# A nanobody against a Methylophilus PEP-CTERM protein

A phenylalanine on one strand of the target is the hub of this site: the starting nanobody surrounds its ring and hydrogen-bonds to its backbone. The target is a PEP-CTERM sorting domain-containing protein from an unclassified Methylophilus. All structures and binding effects here are computed, not measured, and could be mistaken.

Target sequence: MKIASVLAMAALIFSSGAYAGLNGSTVSSTYYYNGGAYAFGNSATTFNAVGTSADLVFGSFNVSVTDNQITYTFLKDSFFDYSAPSYTSNGIVINSGNLLSFTGADRITSVTYDSQSFQTTDLSFTFNDNQVGLNWENVSFTAGSKVILNLVTTPVPEPENLALLLAGLGLIAVRRRQL

Starting nanobody: QVQLVESGGGLVQAGDSLRLSCAASGRTSDIYIMAWFRQAPGKEREFVAAIKWSSGTTYYADSVRGRFTISKDNAKNTVNLRMNSLKSEDTAIYYCAAVVSEIIPGVSLYDLVDYWGQGTQVTVSS

Modelled complex:
């Protein structure tokens, strides 16, 4: 096999995964309160991106996920107060709020508010490679309010492709994952 | 078992300021949240502002954020609403409310109110 052909295959492999985003992932939505998963009011569900969840937490909101955007739509006036202790895990912090977990999505590298999003000082978010936690302890939403988050993702290399690439190129030291 | 008495309402002109007070009496140690609601003619009673009694954390409806300030005076068991930059759409009966029930995430404060005051009229003329 010519050296140029191997390099072209390697470049093609690296370029082919750049555009998946959240589309096609399984989304798990779970409400957290007092440090744990809240058990009432239809507070947890799963659905496929691109899509919209069932109505959650006594019909307070639903969540829509596209390939690069999360939208929480509040369906009625909703008050969220008090949470102790905090839920904390893998960089996620939720005092009272909602956790989205993505299975089969690209890695999340950035989360920001959309310019049309509701915002207040008590509203915050945290994220990691495959989760976004929204914290809204002490927030009162009015019906029709939207919290909108824009995401940037990067592809996750498949282990088989990486192993094949290393075997094909010999002894090249390759970082196994992007930091 | 909690009584709430509002005061400070009246007739003012657009752009003016007004201060409402609500005095709580009875079993006030049970109060978790004090709030102001308002009801304009022909409309539902709507949330205006709330304050968590223990922490002083404040909450505002979007329509009043930046113009109204809720505060408390622990010594007098009172909650106050300072209303600045008043508009004609602020015309309503203003009700003091107290919450002593357990909070349920996602349930509106209106549905959690245990005690209401009698209301005080605020009229903003152009």
């Amino acid at each position: 096999m010519k050296i140029a052909s191997v390099l072209a295959m390697a470049a093609l492999i690296f370029s082919s995964g750049a555009y998946a985003g959240l589309n096609g992932s399984t989304v798990s939505s779970t409400y957290y309160y007092n440090g744990g998963a809240y058990a009432f009011g239809n507070s947890a569900t799963t659905f496929n991106a691109v899509g919209t969840s069932a109505d959650l937490v006594f019909g307070s909101f639903n969540v829509s996920v596209t390939d690069n955007q999360i939208t929480y739509t509040f369906l009625k006036d909703s008050f969220f107060d008090y949470s102790a202790p905090s839920y904390t895990s893998n960089g996620i912090v939720i005092n009272s709020g909602n956790l989205l977990s993505f299975t089969g999505a690209d890695r999340i590298t950035s989360v920001t508010y959309d310019s049309q999003s509701f915002q207040t000082t008590d509203l915050s978010f945290t994220f990691n490679d495959n989760q976004v936690g929204l914290n809204w302890e002490n927030v009162s939403f009015t019906a029709g309010s939207k919290v909108i988050l824009n995401l940037v993702t990067t592809p996750v290399p498949e282990p088989e492709n990486l192993a094949l690439l290393l075997a094909g190129l010999g002894l090249i030291a390759v970082r196994r994952r992007q930091l | 078992q909690v009584q709430l008495v509002e005061s400070g309402g009246g007739l003012v002109q657009a752009g003016d300021s007004l201060r409402l007070s609500c005095a709580a009496s009875g079993r006030t140690s049970d109060i978790y949240i004090m709030a102001w609601f308002r009801q304009a003619p022909g409309k539902e009673r709507e949330f205006v502002a709330a304050i968590k009694w223990s922490s002083g954390t404040t909450y505002y409806a979007d329509s009043v954020r930046g113009r109204f300030t809720i505060s408390k005076d622990n010594a007098k068991n009172t909650v106050n609403l300072r209303m600045n930059s008043l508009k004609s759409e602020d015309t309503a009966i203003y009700y003091c409310a107290a919450v002593v029930s357990e909070i349920i995430p996602g349930v509106s404060l209106y549905d959690l109110v245990d005690y209401w005051g009698q209301g005080t009229q605020v009229t903003v003329s152009s």

Numbering runs sequentially along each chain, with no antibody scheme. The hub is target Phe79, contacted by all three binding loops (CDR1, CDR2 and CDR3). Every swap is in the binder, and each mutant is built from and compared with the reference, the best design so far.

## CDR3 and the Asp81 side

Problem: Ile104→Pro with Val107→Gln, both in CDR3: good idea or bad idea for binding?

Solution: Good idea; predicted affinity rises, and this mutant becomes the reference. Ile104 rests on target Phe58, whereas proline only grazes Tyr38, Phe58 and Phe79. Gln107 now covers Phe58 and keeps valine's backbone hydrogen bond to Phe79. Proline may also stiffen the loop, but neither swap can be credited alone.

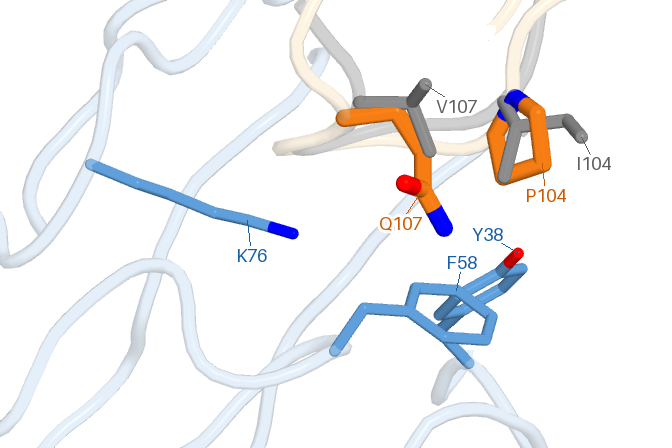
Ile104→Pro and Val107→Gln near Tyr38, Phe58 and Lys76, with old side chains gray, new ones orange and target residues blue. Dashes in these pictures mark polar contacts in a single prediction; some don't hold up in repeat predictions, and the text doesn't count them.

Problem: How would you summarise the effect of Lys52→Tyr in CDR2 with Ile103→Met in CDR3?

Solution: Greatly reduced binding is predicted. Lys52 forms a salt bridge with target Asp81, and Ile103 lies against Phe79. The mutant has no reliable placement on the target. Losing the charge pair is a plausible cause, though methionine may contribute.

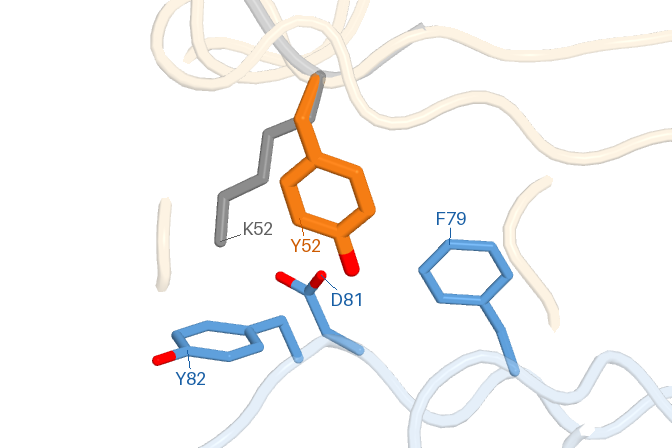
Lys52→Tyr, overlaid on the reference pose, near target Phe79, Asp81 and Tyr82.

Problem: What happens to affinity when Pro105→Leu enters CDR3?

Solution: Predicted affinity falls sharply. Pro105 nestles among target Tyr31, Tyr33, Tyr38 and Phe80, and with leucine no convincing complex emerges. Both residues are nonpolar, so this aromatic pocket probably favors proline's compact ring and fixed backbone.

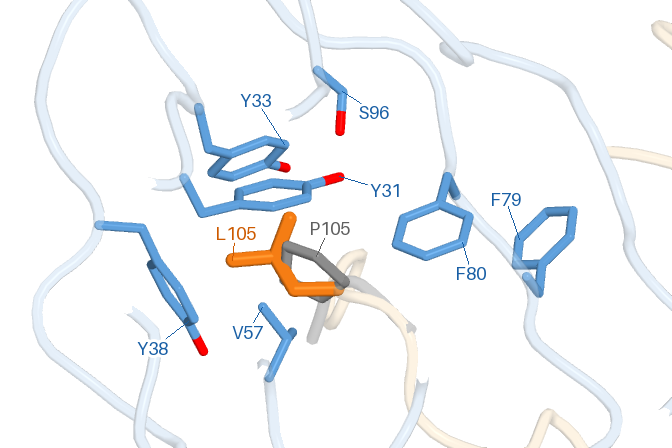
Pro105→Leu among target Tyr31, Tyr33, Tyr38 and Phe80.

Problem: The CDR2 mutant Tyr59→Arg and the reference bind about equally. True or false?

Solution: False; the mutant is predicted to bind far worse. Tyr59 lies against target Phe79 and Asn138 and hydrogen-bonds to Asp81. Arginine might seem to suit an aspartate, but its pose is uncertain, suggesting that the aromatic ring matters.

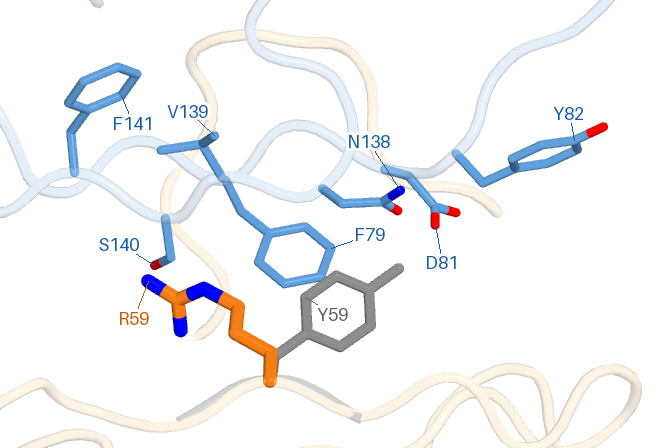
Tyr59→Arg, overlaid on the reference pose, near target Phe79, Asp81 and Asn138.

## Around Phe79 and its neighbors

Problem: What verdict describes the binding effect of Ile103→Val in CDR3?

Solution: Improvement, by prediction, and valine joins the reference. Both side chains sit against target Phe79, so the contacts do not explain the gain. Valine, one carbon smaller, may simply fit more easily.

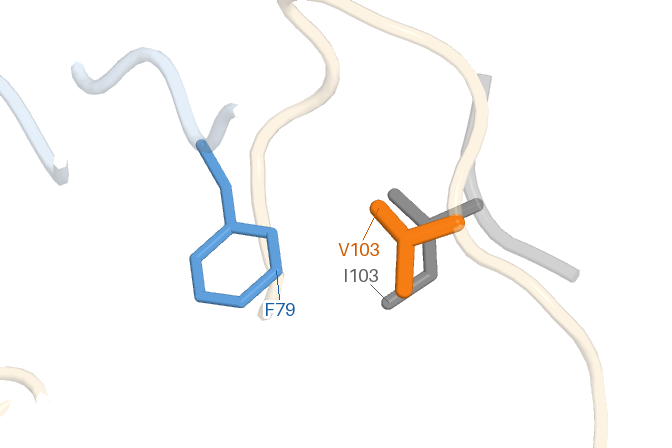
Ile103→Val beside target Phe79.

Problem: If the CDR3 mutant Gly106→Arg were built, would it beat the reference?

Solution: Probably not; it is expected to fall far short. Gly106 makes a backbone-to-backbone hydrogen bond with target Phe79, and the mutant finds no dependable pose. Such a close approach may leave no room for a side chain.

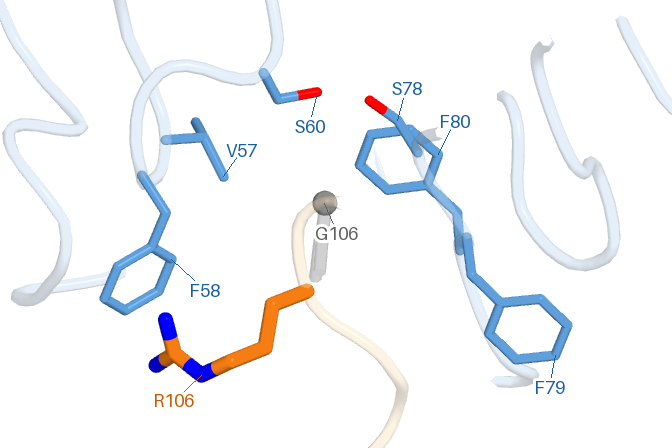
Gly106→Arg, overlaid on the reference pose, near target Phe58, Ser78, Phe79 and Phe80.

Problem: Is Tyr32→Gln in CDR1 a good idea or a bad one?

Solution: A bad one; predicted binding drops steeply. Tyr32 hydrogen-bonds to target Asp81. Glutamine can also donate hydrogen bonds, yet the complex becomes uncertain, perhaps because it lacks tyrosine's reach and rigidity.

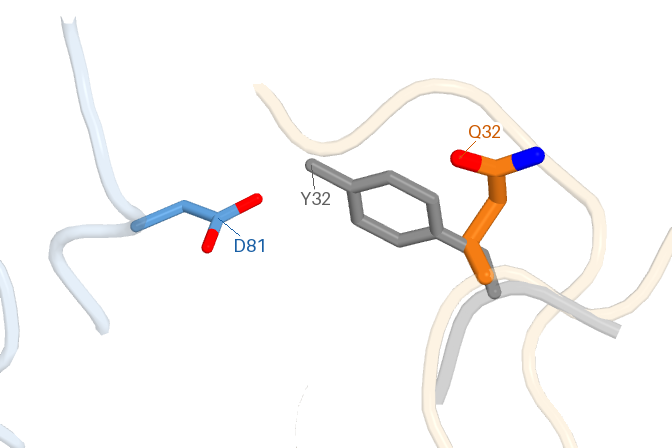
Tyr32→Gln beside target Asp81.

Problem: How would you sum up Tyr59→Arg combined with Pro105→Arg?

Solution: Much weaker predicted binding, with no trustworthy pose. The binder gives up both the tyrosine against target Phe79 and Asn138 and the proline in the aromatic pocket. Tyr59→Arg is already damaging alone, so the share due to Arg105 is unknown.

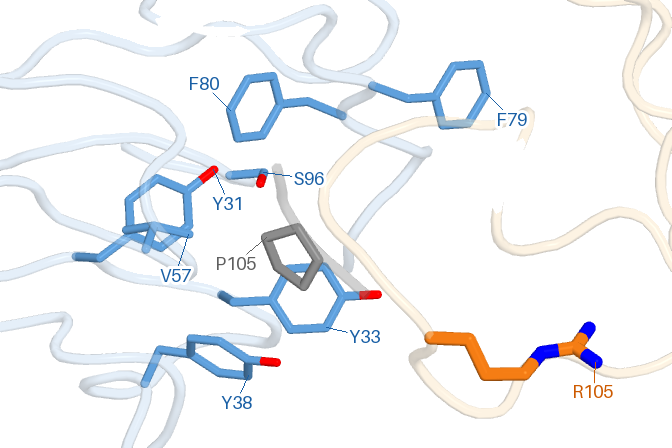
Pro105→Arg, overlaid on the reference pose, among target Tyr31, Tyr33, Tyr38 and Phe80.

## Along CDR3

Problem: What does Pro104→Leu do to affinity?

Solution: Modelled affinity falls a long way. Proline brushes target Tyr38, Phe58 and Phe79; leucine brushes Tyr33, Tyr38 and Phe79. Elsewhere, binder Asp62 gains a hydrogen bond to target Ser145, and binder Arg65 meets target Phe118 and Thr120. The contacts do not explain the loss, which may reflect proline's hold on loop shape.

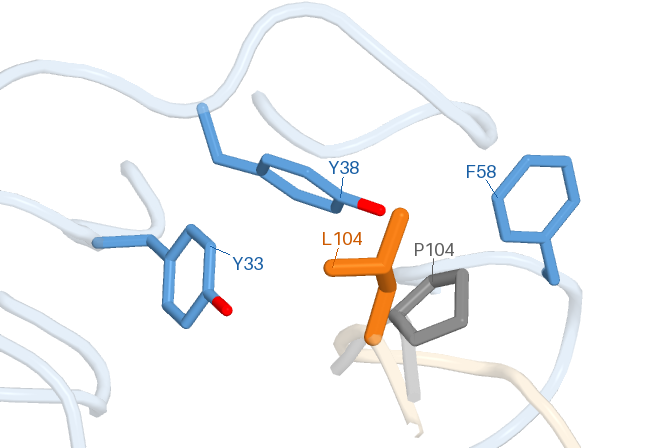
Pro104→Leu near target Tyr33, Tyr38 and Phe58.

Problem: Leu109→Met leaves binding about the same. True or false?

Solution: False; computed binding is far worse. Leu109 leans on target Phe79, while the methionine mutant cannot be placed with confidence. A branched side chain may support that ring better than a flexible, unbranched one.

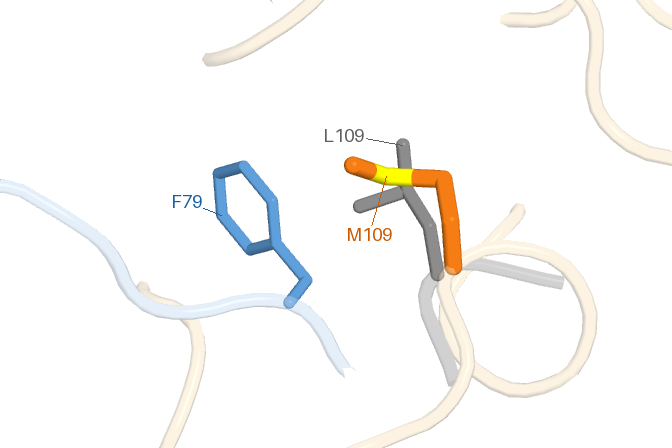
Leu109→Met beside target Phe79.

Problem: What is the binding consequence of Leu112→Tyr?

Solution: Improvement is predicted, so tyrosine is carried forward. Neither residue touches the target consistently, but binder Gln107 gains a hydrogen bond to target Lys76. The swap may act indirectly, by adjusting how CDR3 sits.

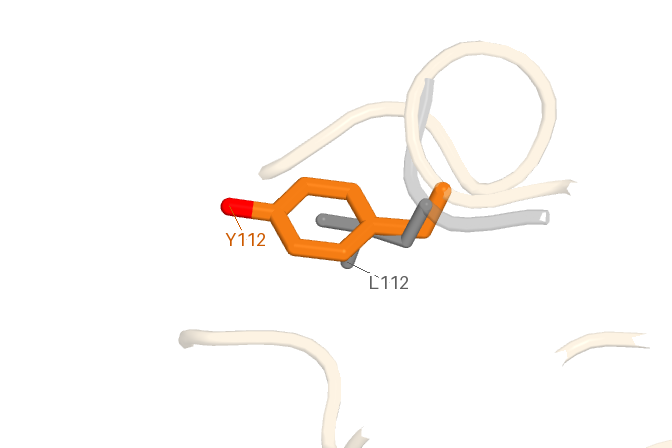
Leu112→Tyr, with no target residue close enough to draw.

## CDR2 and the rim of the aromatic pocket

Problem: Would a mutant carrying Lys52→Tyr alone beat the reference?

Solution: Probably not; its predicted binding falls far short, with no settled pose. This isolates the swap earlier paired with Ile103→Met. Neutral tyrosine cannot replace lysine's salt bridge to target Asp81, the likely reason for the loss.

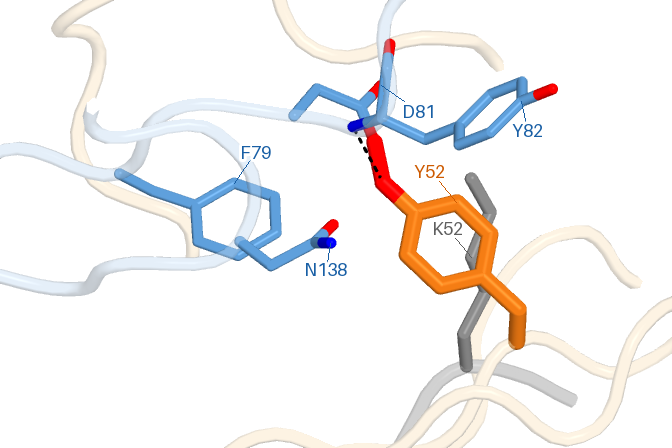
Lys52→Tyr near target Phe79, Asp81, Tyr82 and Asn138.

Problem: Pro104→Gly with Leu109→Gly in CDR3: good idea or bad?

Solution: Bad idea; predicted binding plunges and the pose becomes unreliable. In the reference, Pro104 skims target Tyr38, Phe58 and Phe79, and Leu109 only lightly meets Phe79. The glycines may loosen the loop too much, though their effects cannot be separated.

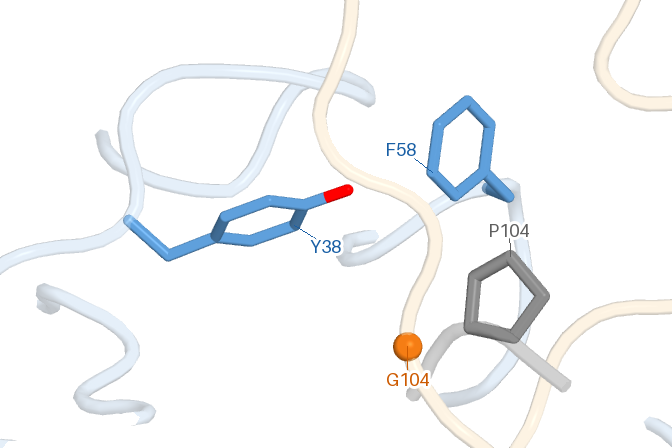
Pro104→Gly near target Tyr38 and Phe58.

Problem: How would you summarise Thr57→Asp in CDR2 with Pro105→Glu in CDR3?

Solution: Strongly reduced binding is computed, without a credible complex. Thr57 just reaches target Asn138, while Pro105 fills the aromatic pocket. Burying a carboxylate among those rings is probably costly, but Asp57 may share the blame.

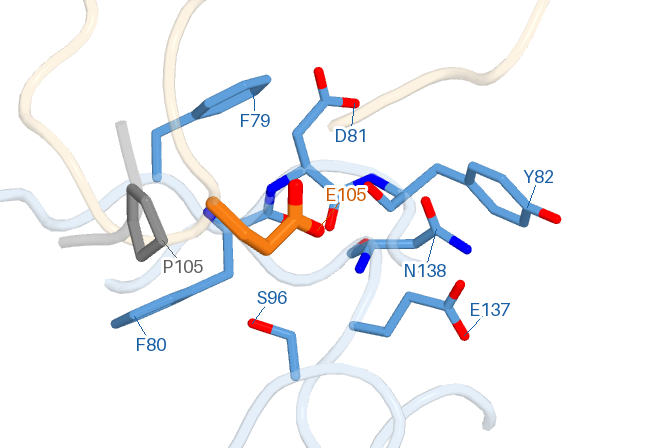
Pro105→Glu, overlaid on the reference pose, near target Phe79, Phe80 and Asp81.

Problem: What happens to affinity with Pro104→Phe in CDR3?

Solution: Predicted affinity falls, though less than with leucine. Phenylalanine presses against target Phe58, which proline merely grazes. That packing may partly offset the loss of proline's backbone restraint.

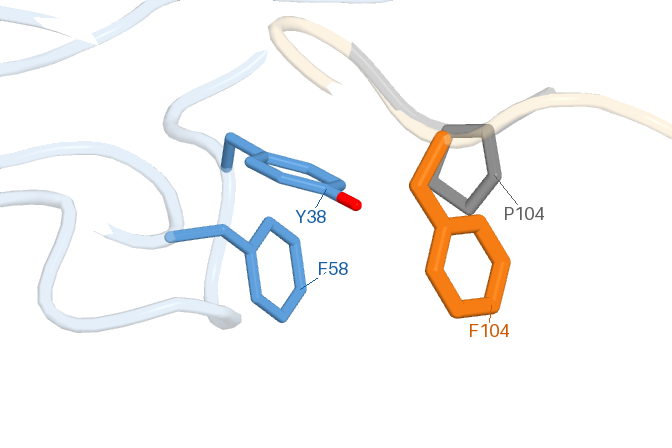
Pro104→Phe near target Tyr38 and Phe58.

## CDR3's flank and backbone

Problem: The Glu102→Arg mutant and the reference bind about equally. True or false?

Solution: False; the mutant is predicted to bind better and becomes the reference. Neither side chain makes a lasting target contact, so the cause is unclear. Reversing the charge might suit a site containing target Asp77 and Asp81.

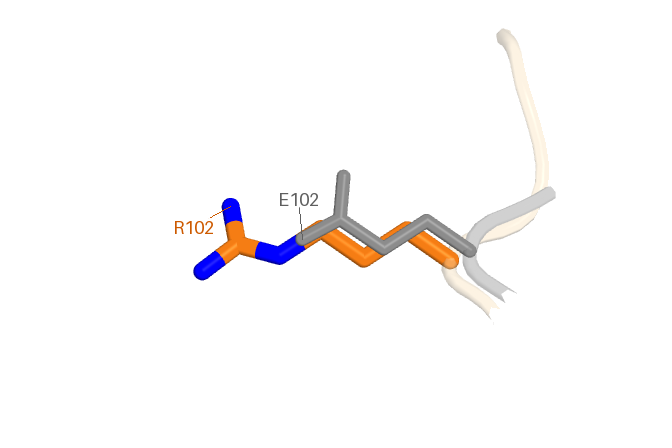
Glu102→Arg, with no target residue close enough to draw.

Problem: What verdict fits the binding effect of Gly106→Tyr?

Solution: Decline, predicted to be severe. Glycine's backbone bonds to that of target Phe79, whereas the tyrosine mutant has no clear docking position. Like arginine, the ring probably crowds the strand.

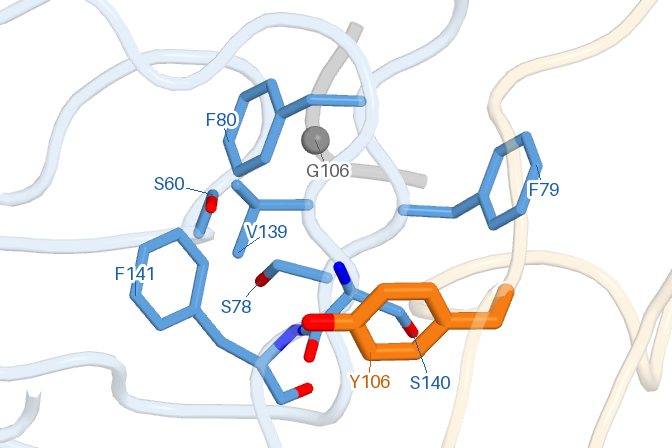
Gly106→Tyr, overlaid on the reference pose, near target Ser78, Phe79, Phe80 and Val139.

Problem: Assuming Gly106→Leu were built, would it beat the reference?

Solution: Probably not; it is expected to bind far worse. The pose that holds glycine against the backbone of target Phe79 is again in doubt. Charged, aromatic and aliphatic replacements all fare alike, pointing to a lack of space or a backbone shape that needs glycine.

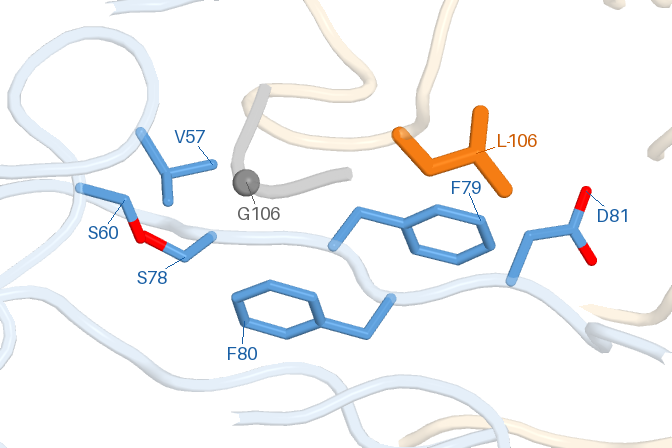
Gly106→Leu, overlaid on the reference pose, near target Ser78, Phe79, Phe80 and Asp81.

## What this target wants

The best design carries Glu102→Arg, Ile103→Val, Ile104→Pro, Val107→Gln and Leu112→Tyr. It is predicted to bind far better than the start, with a confidently modelled interface.

Final nanobody: QVQLVESGGGLVQAGDSLRLSCAASGRTSDIYIMAWFRQAPGKEREFVAAIKWSSGTTYYADSVRGRFTISKDNAKNTVNLRMNSLKSEDTAIYYCAAVVSRVPPGQSLYDYVDYWGQGTQVTVSS

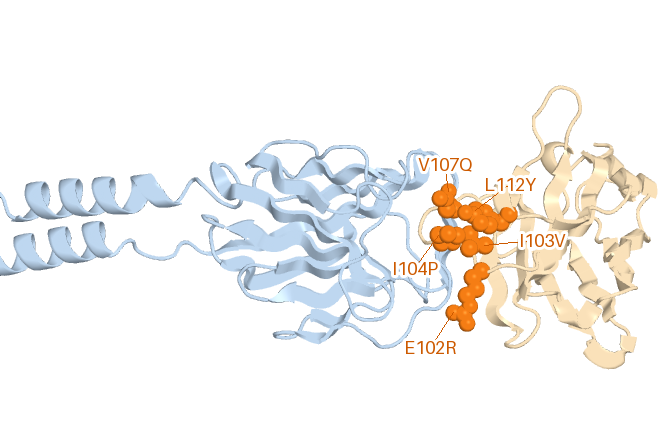
The final complex, with the target pale blue, the binder pale orange and side chains that differ from the start as orange spheres.

The predictions favor surrounding target Phe79 with binder Ile33, Tyr59, a small branched Val103 and Leu109, while Gly106 and Gln107 bond to its backbone. Target Asp81 calls for the binder's positive Lys52 and the hydroxyls of Tyr32 and Tyr59. The pocket of target Tyr31, Tyr33, Tyr38 and Phe80 prefers binder Pro105, and Gln107 covers target Phe58.

They also favor binder Pro104, Arg102 and Tyr112, which make little or no direct contact and may work through loop shape or charge. They argue against bulk at binder position 106, replacing either proline, methionine at 109, and giving up the side chains that hold target Asp81.